User: The target is a restriction endonuclease type IV Mrr domain-containing protein.

Target sequence: MSKEMRKGTDFEQDTADFFAAVLGDDRIERRVKHGHNDRGDIAGLYVRGKRTVVECKNCNEMRLSDWVNQAEEERLNDDAEFGVVVHKRRGCGQKKFGQNYCTMTLETFAAIIAGAHELLEECNAD

Starting nanobody: QVQLQESGGGLVQAGGSLTLSCAVSGLTLDGAVVGWFRQAPGKEREFVAAINMRFSLLYYTDSVKGRFTISRDNAKNTVFLQMNSLKPEDTAVYYCAAQDASSGGNPGKADAYKYWGQGTQVTVSS

Backbone model:
């Protein structure tokens, strides 16, 4: 395993551990990939009772469009309600882990606020 | 070998203050979760407060929020519980507990902690 792969795996583990610590939920864990359709890097994360996919990135270059599109594909593969990208911010180690970035589309953010994507459509009815 | 030693218990009048200490040996605090629990006679052990050192997260049970403050001394490998505005219902044996895992176990559950101290008595008189 290359150094870059180990950094990515470590960041995934730290992200899972952070969510588990914040939410007090030890069922949140790093997802072990099995080759086929990716379903995100974190298992067991729910937002308002809805499954949420997290794609983790620890890269020097920010490729937000690609990453958001990847998270959306993974969301569909997992039949999840929300998909987000958690990615490394320079200077944010363990003590400041919550200051790393979380990137999503505006539609996803609105759906999280509303509780589900279907509630957005309800708000737009007539 | 991990050992936890509580100190600072005693008798204090209602409205008073007391500081408990938990000296930890055999475990580096930087990756630990340290919690305080208490048990009054005839009652079950209950969660009071915890600190996750890895992510700098603080946890308090509702009945102590605003009155108790959990903290650490980096140099002394020691965790403190500052208890202000003490009430007779705070009377209990106070236990320090610690976990060395990077797992995100629920800090409010006693099962999350592998290591326990012997306890220190706090008595709040009216």
């Amino acid at each position: 395993m290359s150094k870059e792969m180990r950094k990515g795996t470590d960041f995934e583990q730290d992200t899972a551990d952070f969510f588990a610590a914040v939410l007090g939920d030890d069922r949140i864990e790093r997802r072990v990939k099995h080759g086929h359709n990716d379903r995100g890097d974190i298992a067991g994360l729910y937002v308002r009772g809805k499954r949420t996919v997290v794609e983790c990135k620890n890269c020097n270059e920010m490729r937000l469009s690609d990453w958001v599109n990847q998270a959306e594909e993974e969301r569909l593969n997992d039949d999840a309600e929300f998909g987000v990208v958690v990615h490394k911010r320079r200077g944010c180690g363990q003590k400041k882990f919550g200051q790393n970035y979380c990137t999503m589309t505006l539609e996803t953010f609105a759906a999280i606020i509303a509780g589900a994507h279907e509630l957005l459509e309800e708000c737009n009815a007539d | 070998q991990v050992q936890l030693q509580e100190s600072g218990g005693g008798l204090v009048q209602a409205g008073g203050s007391l500081t408990l200490s938990c000296a930890v040996s055999g475990l580096t605090l930087d990756g630990a979760v340290v919690g305080w629990f208490r048990q009054a006679p005839g009652k079950e052990r209950e969660f009071v407060a915890a600190i996750n050192m890895r992510f700098s997260l603080l946890y308090y049970t509702d009945s102590v929020k605003g009155r108790f403050t959990i903290s650490r001394d980096n140099a002394k490998n020691t965790v403190f519980l500052q208890m202000n505005s003490l009430k007779p219902e705070d009377t209990a044996v106070y236990y320090c507990a610690a976990q060395d895992a990077s797992s995100g176990g629920n800090p409010g559950k006693a099962d999350a902690y592998k290591y326990w101290g012997q306890g220190t008595q706090v008595t709040v008189s009216s």

All structures and binding outcomes here are computed predictions, not assay measurements. What does the first step, R54Q in the binder's CDR2, do?

Advisor: The swap is predicted to be strongly deleterious. The binder's Arg54 forms salt bridges with target Asp14 and Asp17 and a hydrogen bond with Gln94. Glutamine is shorter and uncharged, so it probably cannot replace that network, and no reliable complex emerges.

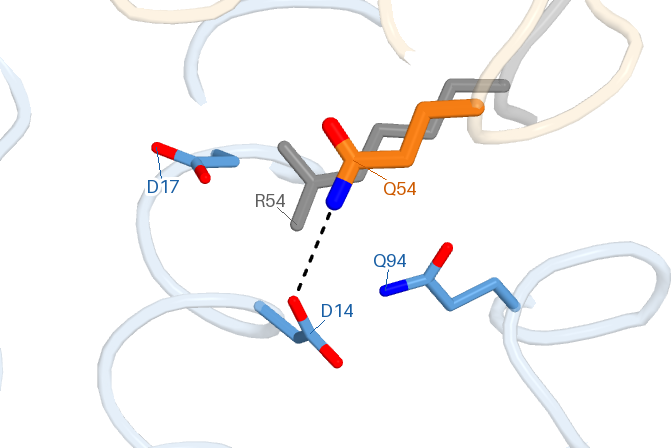
R54Q beside target Asp14, Asp17 and Gln94, with the old side chain gray, the new one orange and target residues blue. In every panel, a dashed line is a polar contact in that particular model; the text goes by what most predictions agree on, which may be fewer bonds.

User: What about F55M/S56A/Y59H, all in CDR2?

Advisor: It underperforms badly in silico. Binder Phe55 nestles among target Asp17, Phe18, Ala21, Gln94 and Phe97, Ser56 grazes target Lys95, and Tyr59 hydrogen-bonds to the target's Ala21 backbone. The variant has no dependable placement. Losing the phenyl ring may matter, but the swaps cannot be separated.

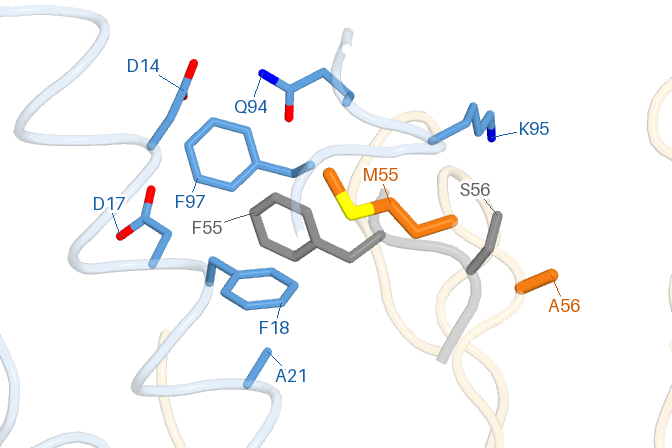
F55M/S56A overlaid on the earlier pose, near target Phe18, Lys95 and Phe97.

User: And R54S?

Advisor: Binding is far less likely, by the model. Serine seems too short to reach the target aspartates that Arg54 pairs with, and the binder no longer docks convincingly.

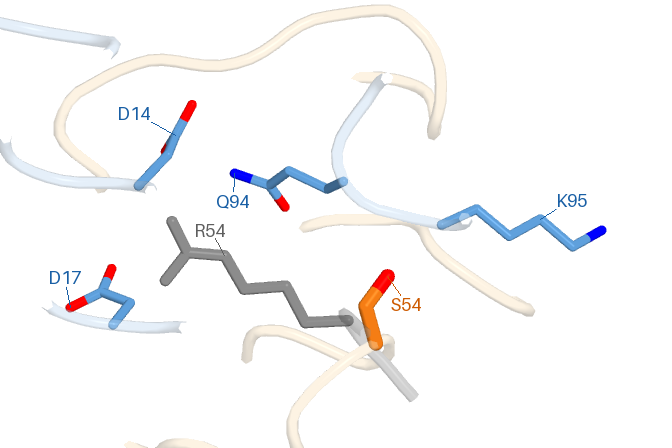
R54S with target Asp14, Asp17, Gln94 and Lys95.

User: How does R54W/S56T/L57S fare?

Advisor: The predicted effect is strongly negative. Tryptophan brings bulk without arginine's charge, while serine replaces the binder leucine that rests against target Ala21 and Val22. Either loss could explain why no clear binding mode remains.

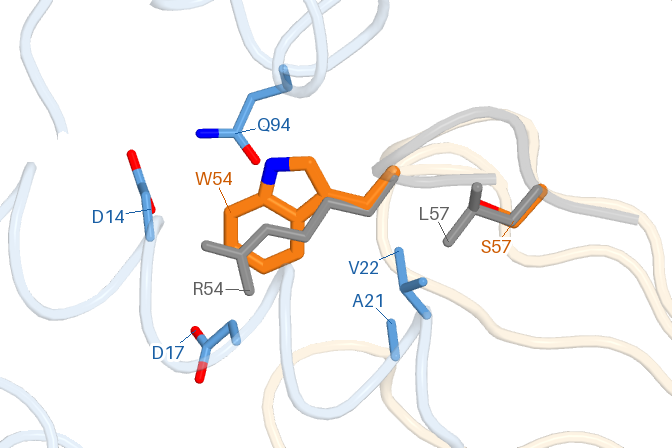
R54W/L57S on the earlier pose, near target Asp14, Asp17, Ala21 and Val22.

User: What happens with F55L/L57I/G105E, which extends into CDR3?

Advisor: It is predicted to be highly deleterious. Both CDR2 positions stay hydrophobic but change shape, and glutamate lands where binder Gly105 brushes target Asp26. Poorer fit and charge repulsion are both plausible, though there is no trustworthy complex to check.

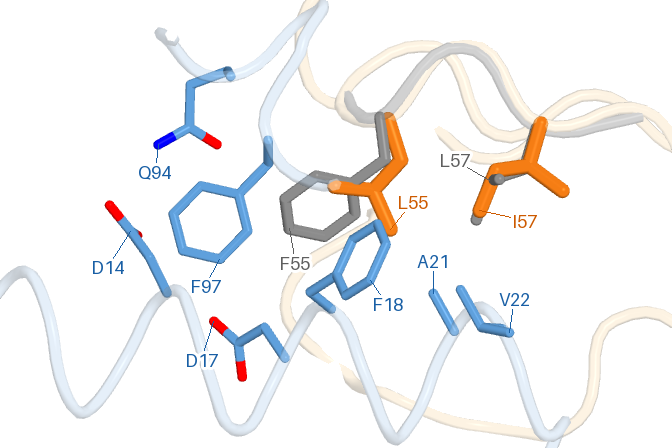
F55L/L57I on the earlier pose, near target Phe18, Ala21, Val22 and Phe97.

User: And R54Y/S102Y/G104M?

Advisor: This step is predicted to be neutral, so the starting design remains the incumbent. Tyr54 gives up the salt bridges but hydrogen-bonds to target Asp14 and lies against Gln94. In CDR3, Met104 gains contact with target Asp17, while Tyr102 finds no lasting partner. Binder Asp30 loses its salt bridge to target Lys95, and Leu57 its contact with target Ala21. Gains may offset losses, so arginine is replaceable at 54, at least in this combination.

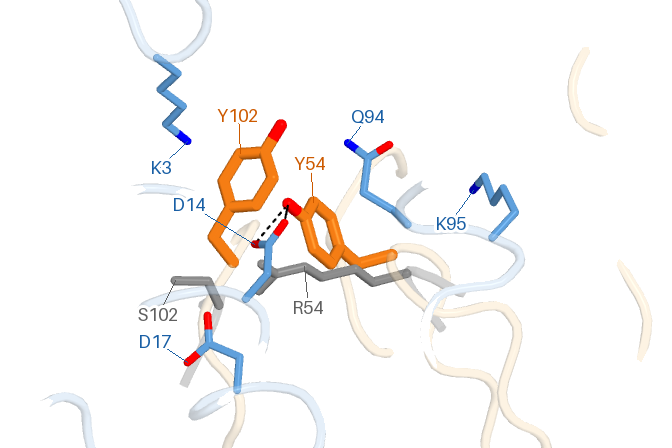
R54Y/S102Y with target Asp14, Asp17, Gln94 and Lys95.

User: What does S56D/S102P/N106R do?

Advisor: It falls far short of the incumbent in silico. The binder gives up Asn106, which hydrogen-bonds to the target's Gly24 backbone, while proline may constrain CDR3 and aspartate adds charge to CDR2. With the docking uncertain, the cause stays open.

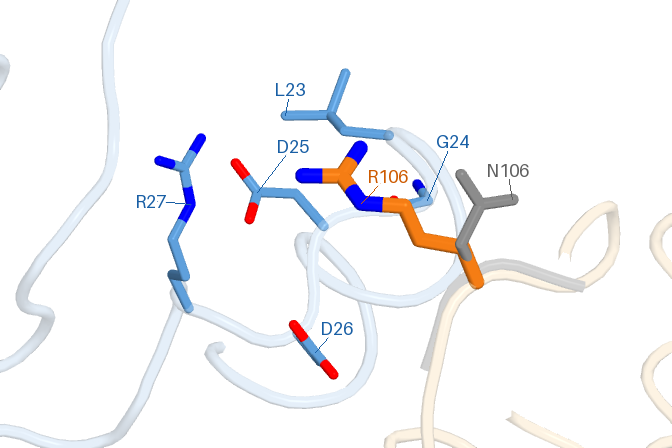
N106R on the earlier pose, near target Gly24, Asp25 and Asp26.

User: What about S56N alone?

Advisor: The swap is predicted to be beneficial, and this design becomes the incumbent. Where serine only skims target Lys95, asparagine settles against it, probably thanks to its longer reach. That apparently outweighs the loss of binder Asn106's hydrogen bond to target Gly24.

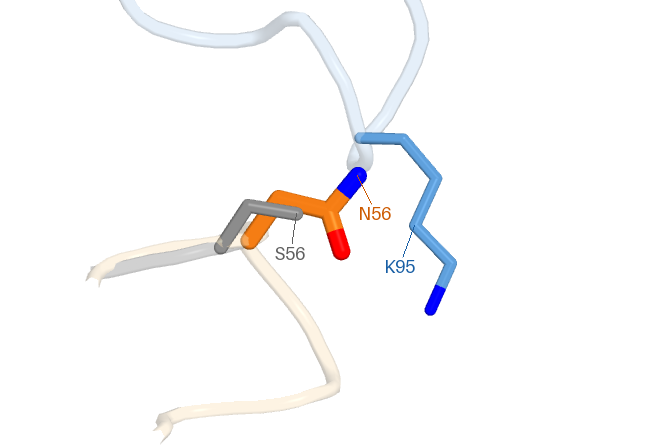
S56N beside target Lys95.

User: From there, how does F55L/S102G/N106D do?

Advisor: By the model, it is much less likely to bind. Leucine lacks the flat ring that meets target Phe18 and Phe97, glycine may loosen CDR3, and Asp106 puts negative charge near an acidic target loop. Any of these could account for the absence of a settled pose.

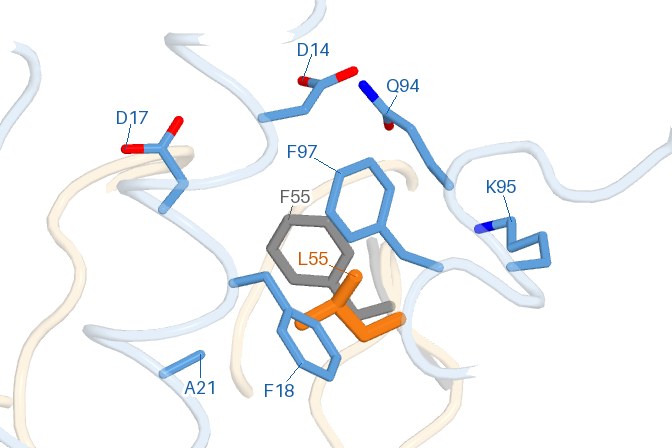
F55L on the earlier pose, near target Phe18, Gln94 and Phe97.

User: And S102R/G105A/N106R, all in CDR3?

Advisor: It outperforms the incumbent in silico, and all three swaps carry forward. Unlike the serine before it, Arg102 lies against target Gln13 and Asp17. Ala105 fits against target Ala20 and Asp26, and Arg106 trades contact with target Gly24 for a salt bridge to Asp26. Binder Ser103 also reaches target Asp17. Positive charge plausibly suits this acidic surface, but no swap is isolated, and N106R also appears in an earlier losing combination.

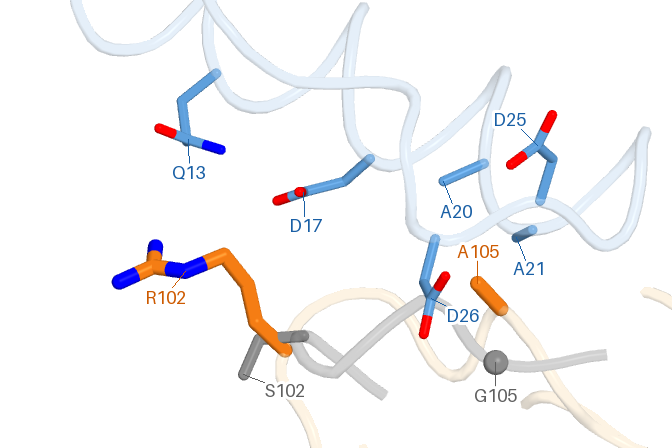
S102R/G105A with target Gln13, Asp17, Ala20 and Asp26.

User: What comes of T28I/L29F/A101S, in CDR1 and CDR3?

Advisor: The predicted effect is positive, making this the incumbent. None of these positions steadily touches the target before or after, but binder Asp30 gains a backbone hydrogen bond with target Lys95. Its bulkier neighbors may reposition CDR1, though that is an inference.

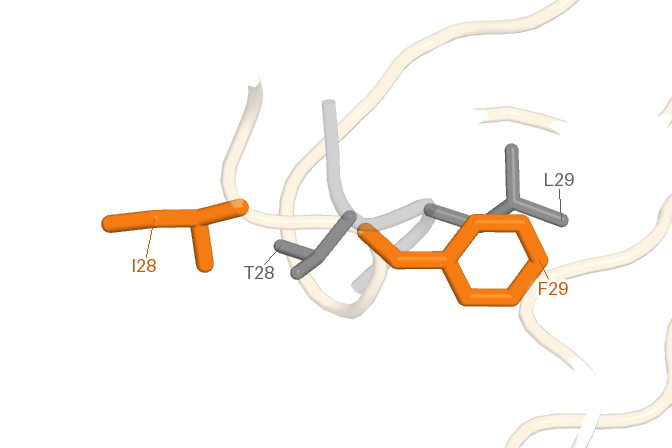
T28I/L29F, with no target residue near enough to draw.

User: And V33T/M53L/Q99D, one swap in each CDR?

Advisor: Binding becomes more likely, by the model, and these swaps are kept too. Positions 33 and 99 still make no steady contact. Met53's backbone hydrogen bond to target Lys95 disappears, with leucine only brushing that residue, and binder Asp30 loses its own. Instead, binder Arg54 bonds to Lys95 backbone to backbone. A subtle loop shift may help, but the contacts do not clearly explain the gain.

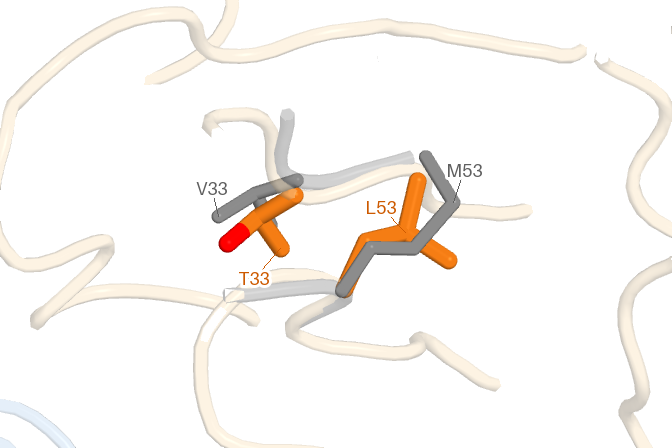
V33T/M53L, with no target residue within drawing range.

User: How does N52H/R54H/S103F compare?

Advisor: It underperforms severely in silico. Histidine at 54 is shorter than arginine and mostly uncharged, a doubtful partner for the target's aspartates. Phenylalanine may also crowd target Asp17, where Ser103 sits, whereas Asn52 has only a glancing contact with target Ala21 to lose. No credible complex results.

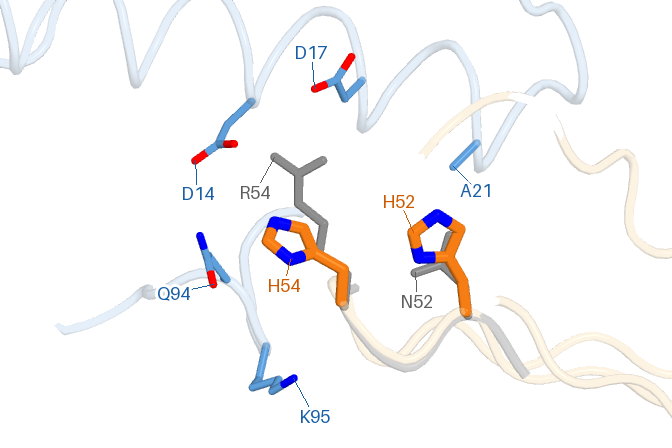
N52H/R54H with target Asp14, Asp17, Ala21 and Gln94.

User: What about R54Q/F55Y/R102M?

Advisor: The predicted effect is sharply negative. Both binder arginines now form salt bridges with target Asp17, and this step removes them while adding a hydroxyl to the closely surrounded ring at 55. The binder's placement becomes unreliable, as it does with R54Q alone.

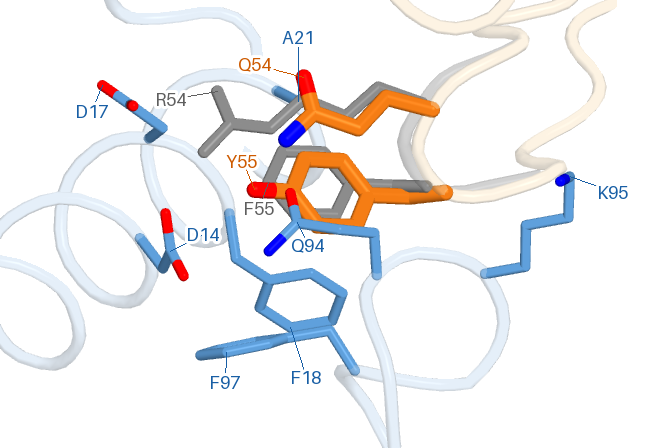
R54Q/F55Y on the earlier pose, near target Asp14, Asp17, Phe18 and Phe97.

User: And N56D/R102P/P107A?

Advisor: It is predicted to be deleterious, though less drastically. Asp56 still leans on target Lys95, and position 107 still has no steady partner. Pro102, however, hardly reaches target Asp17, losing arginine's salt bridge and its contact with target Gln13, which is the likeliest cost. The backbone hydrogen bond to Lys95 also moves from binder Arg54 to Leu53.

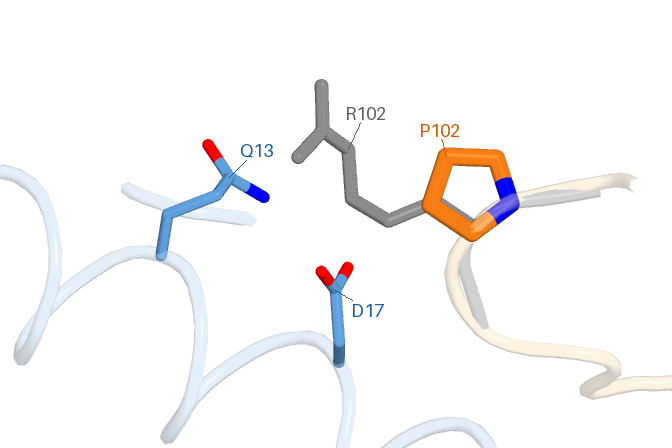
R102P beside target Gln13 and Asp17.

User: What does K109L do?

Advisor: The swap is predicted to be neutral, and the incumbent stays. Neither lysine nor leucine at this CDR3 position holds a contact with the target, which probably explains why losing the charge matters little.

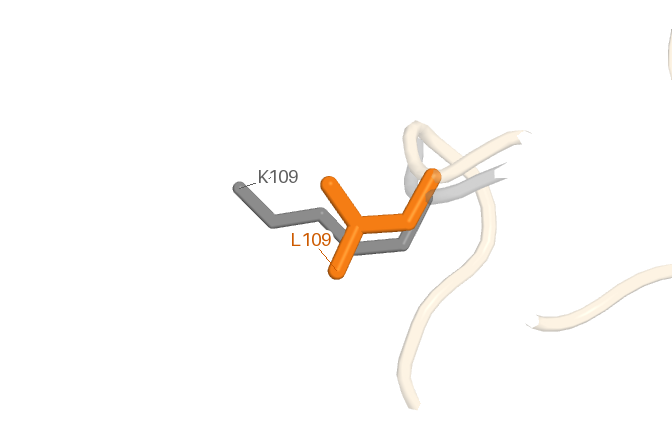
K109L, with no target residue close enough to show.

User: And F55R/N56G/A105S?

Advisor: The model makes it far less likely to bind. Arg55 brings charge to a site lined by target Phe18 and Phe97, Gly56 has no side chain to rest on target Lys95, and Ser105 adds polarity beside target Ala20. No convincing arrangement survives, and each swap may contribute.

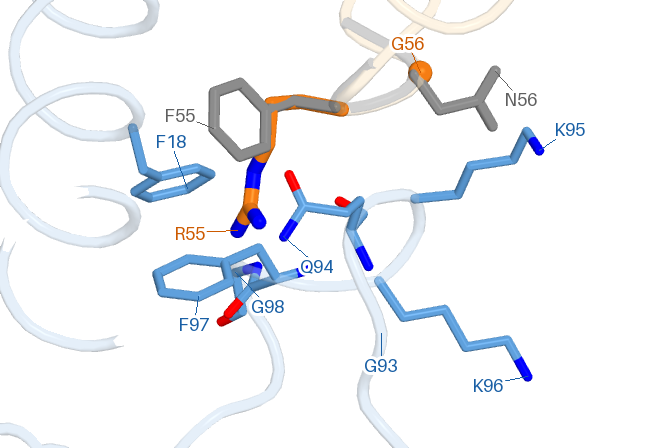
F55R/N56G on the earlier pose, near target Phe18, Lys95 and Phe97.

User: Which design is best overall, and what does this target want from a binder?

Advisor: The best carries T28I/L29F/V33T/M53L/S56N/Q99D/A101S/S102R/G105A/N106R. It far outperforms the start in silico, with a confidently predicted interface.

Its sequence: QVQLQESGGGLVQAGGSLTLSCAVSGLIFDGATVGWFRQAPGKEREFVAAINLRFNLLYYTDSVKGRFTISRDNAKNTVFLQMNSLKPEDTAVYYCAADDSRSGARPGKADAYKYWGQGTQVTVSS

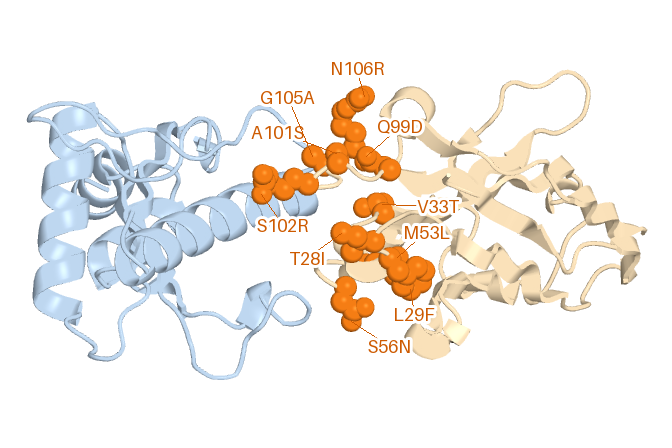
The whole final complex, with the target pale blue, the binder pale orange and side chains that differ from the start as orange spheres.

The predictions favor an interface built around CDR2. Binder Arg54 pairs with target Asp14 and Asp17, and Phe55 sets its ring against target Phe18, Ala21 and Phe97. Around them, Leu57 covers target Ala21 and Val22, Tyr59 bonds to the Ala21 backbone, and binder Asn56 and Asp30 engage target Lys95.

In CDR3, they favor a long, positive side chain at 102, facing target Asp17, and a small nonpolar one at 105, against target Ala20 and Asp26. Both arrive together with Arg106, whose salt bridge does not persist in the final complex. Swaps outside the contact surface can help too, perhaps by shaping the loops.

The predictions argue against small or mid-sized neutral polar residues at binder position 54, where only tyrosine, accompanied by two CDR3 swaps, matches arginine. They also suggest avoiding replacements for Phe55 or Leu57, proline at 102, and acidic side chains at 105 or 106, although these warnings rest on combined swaps.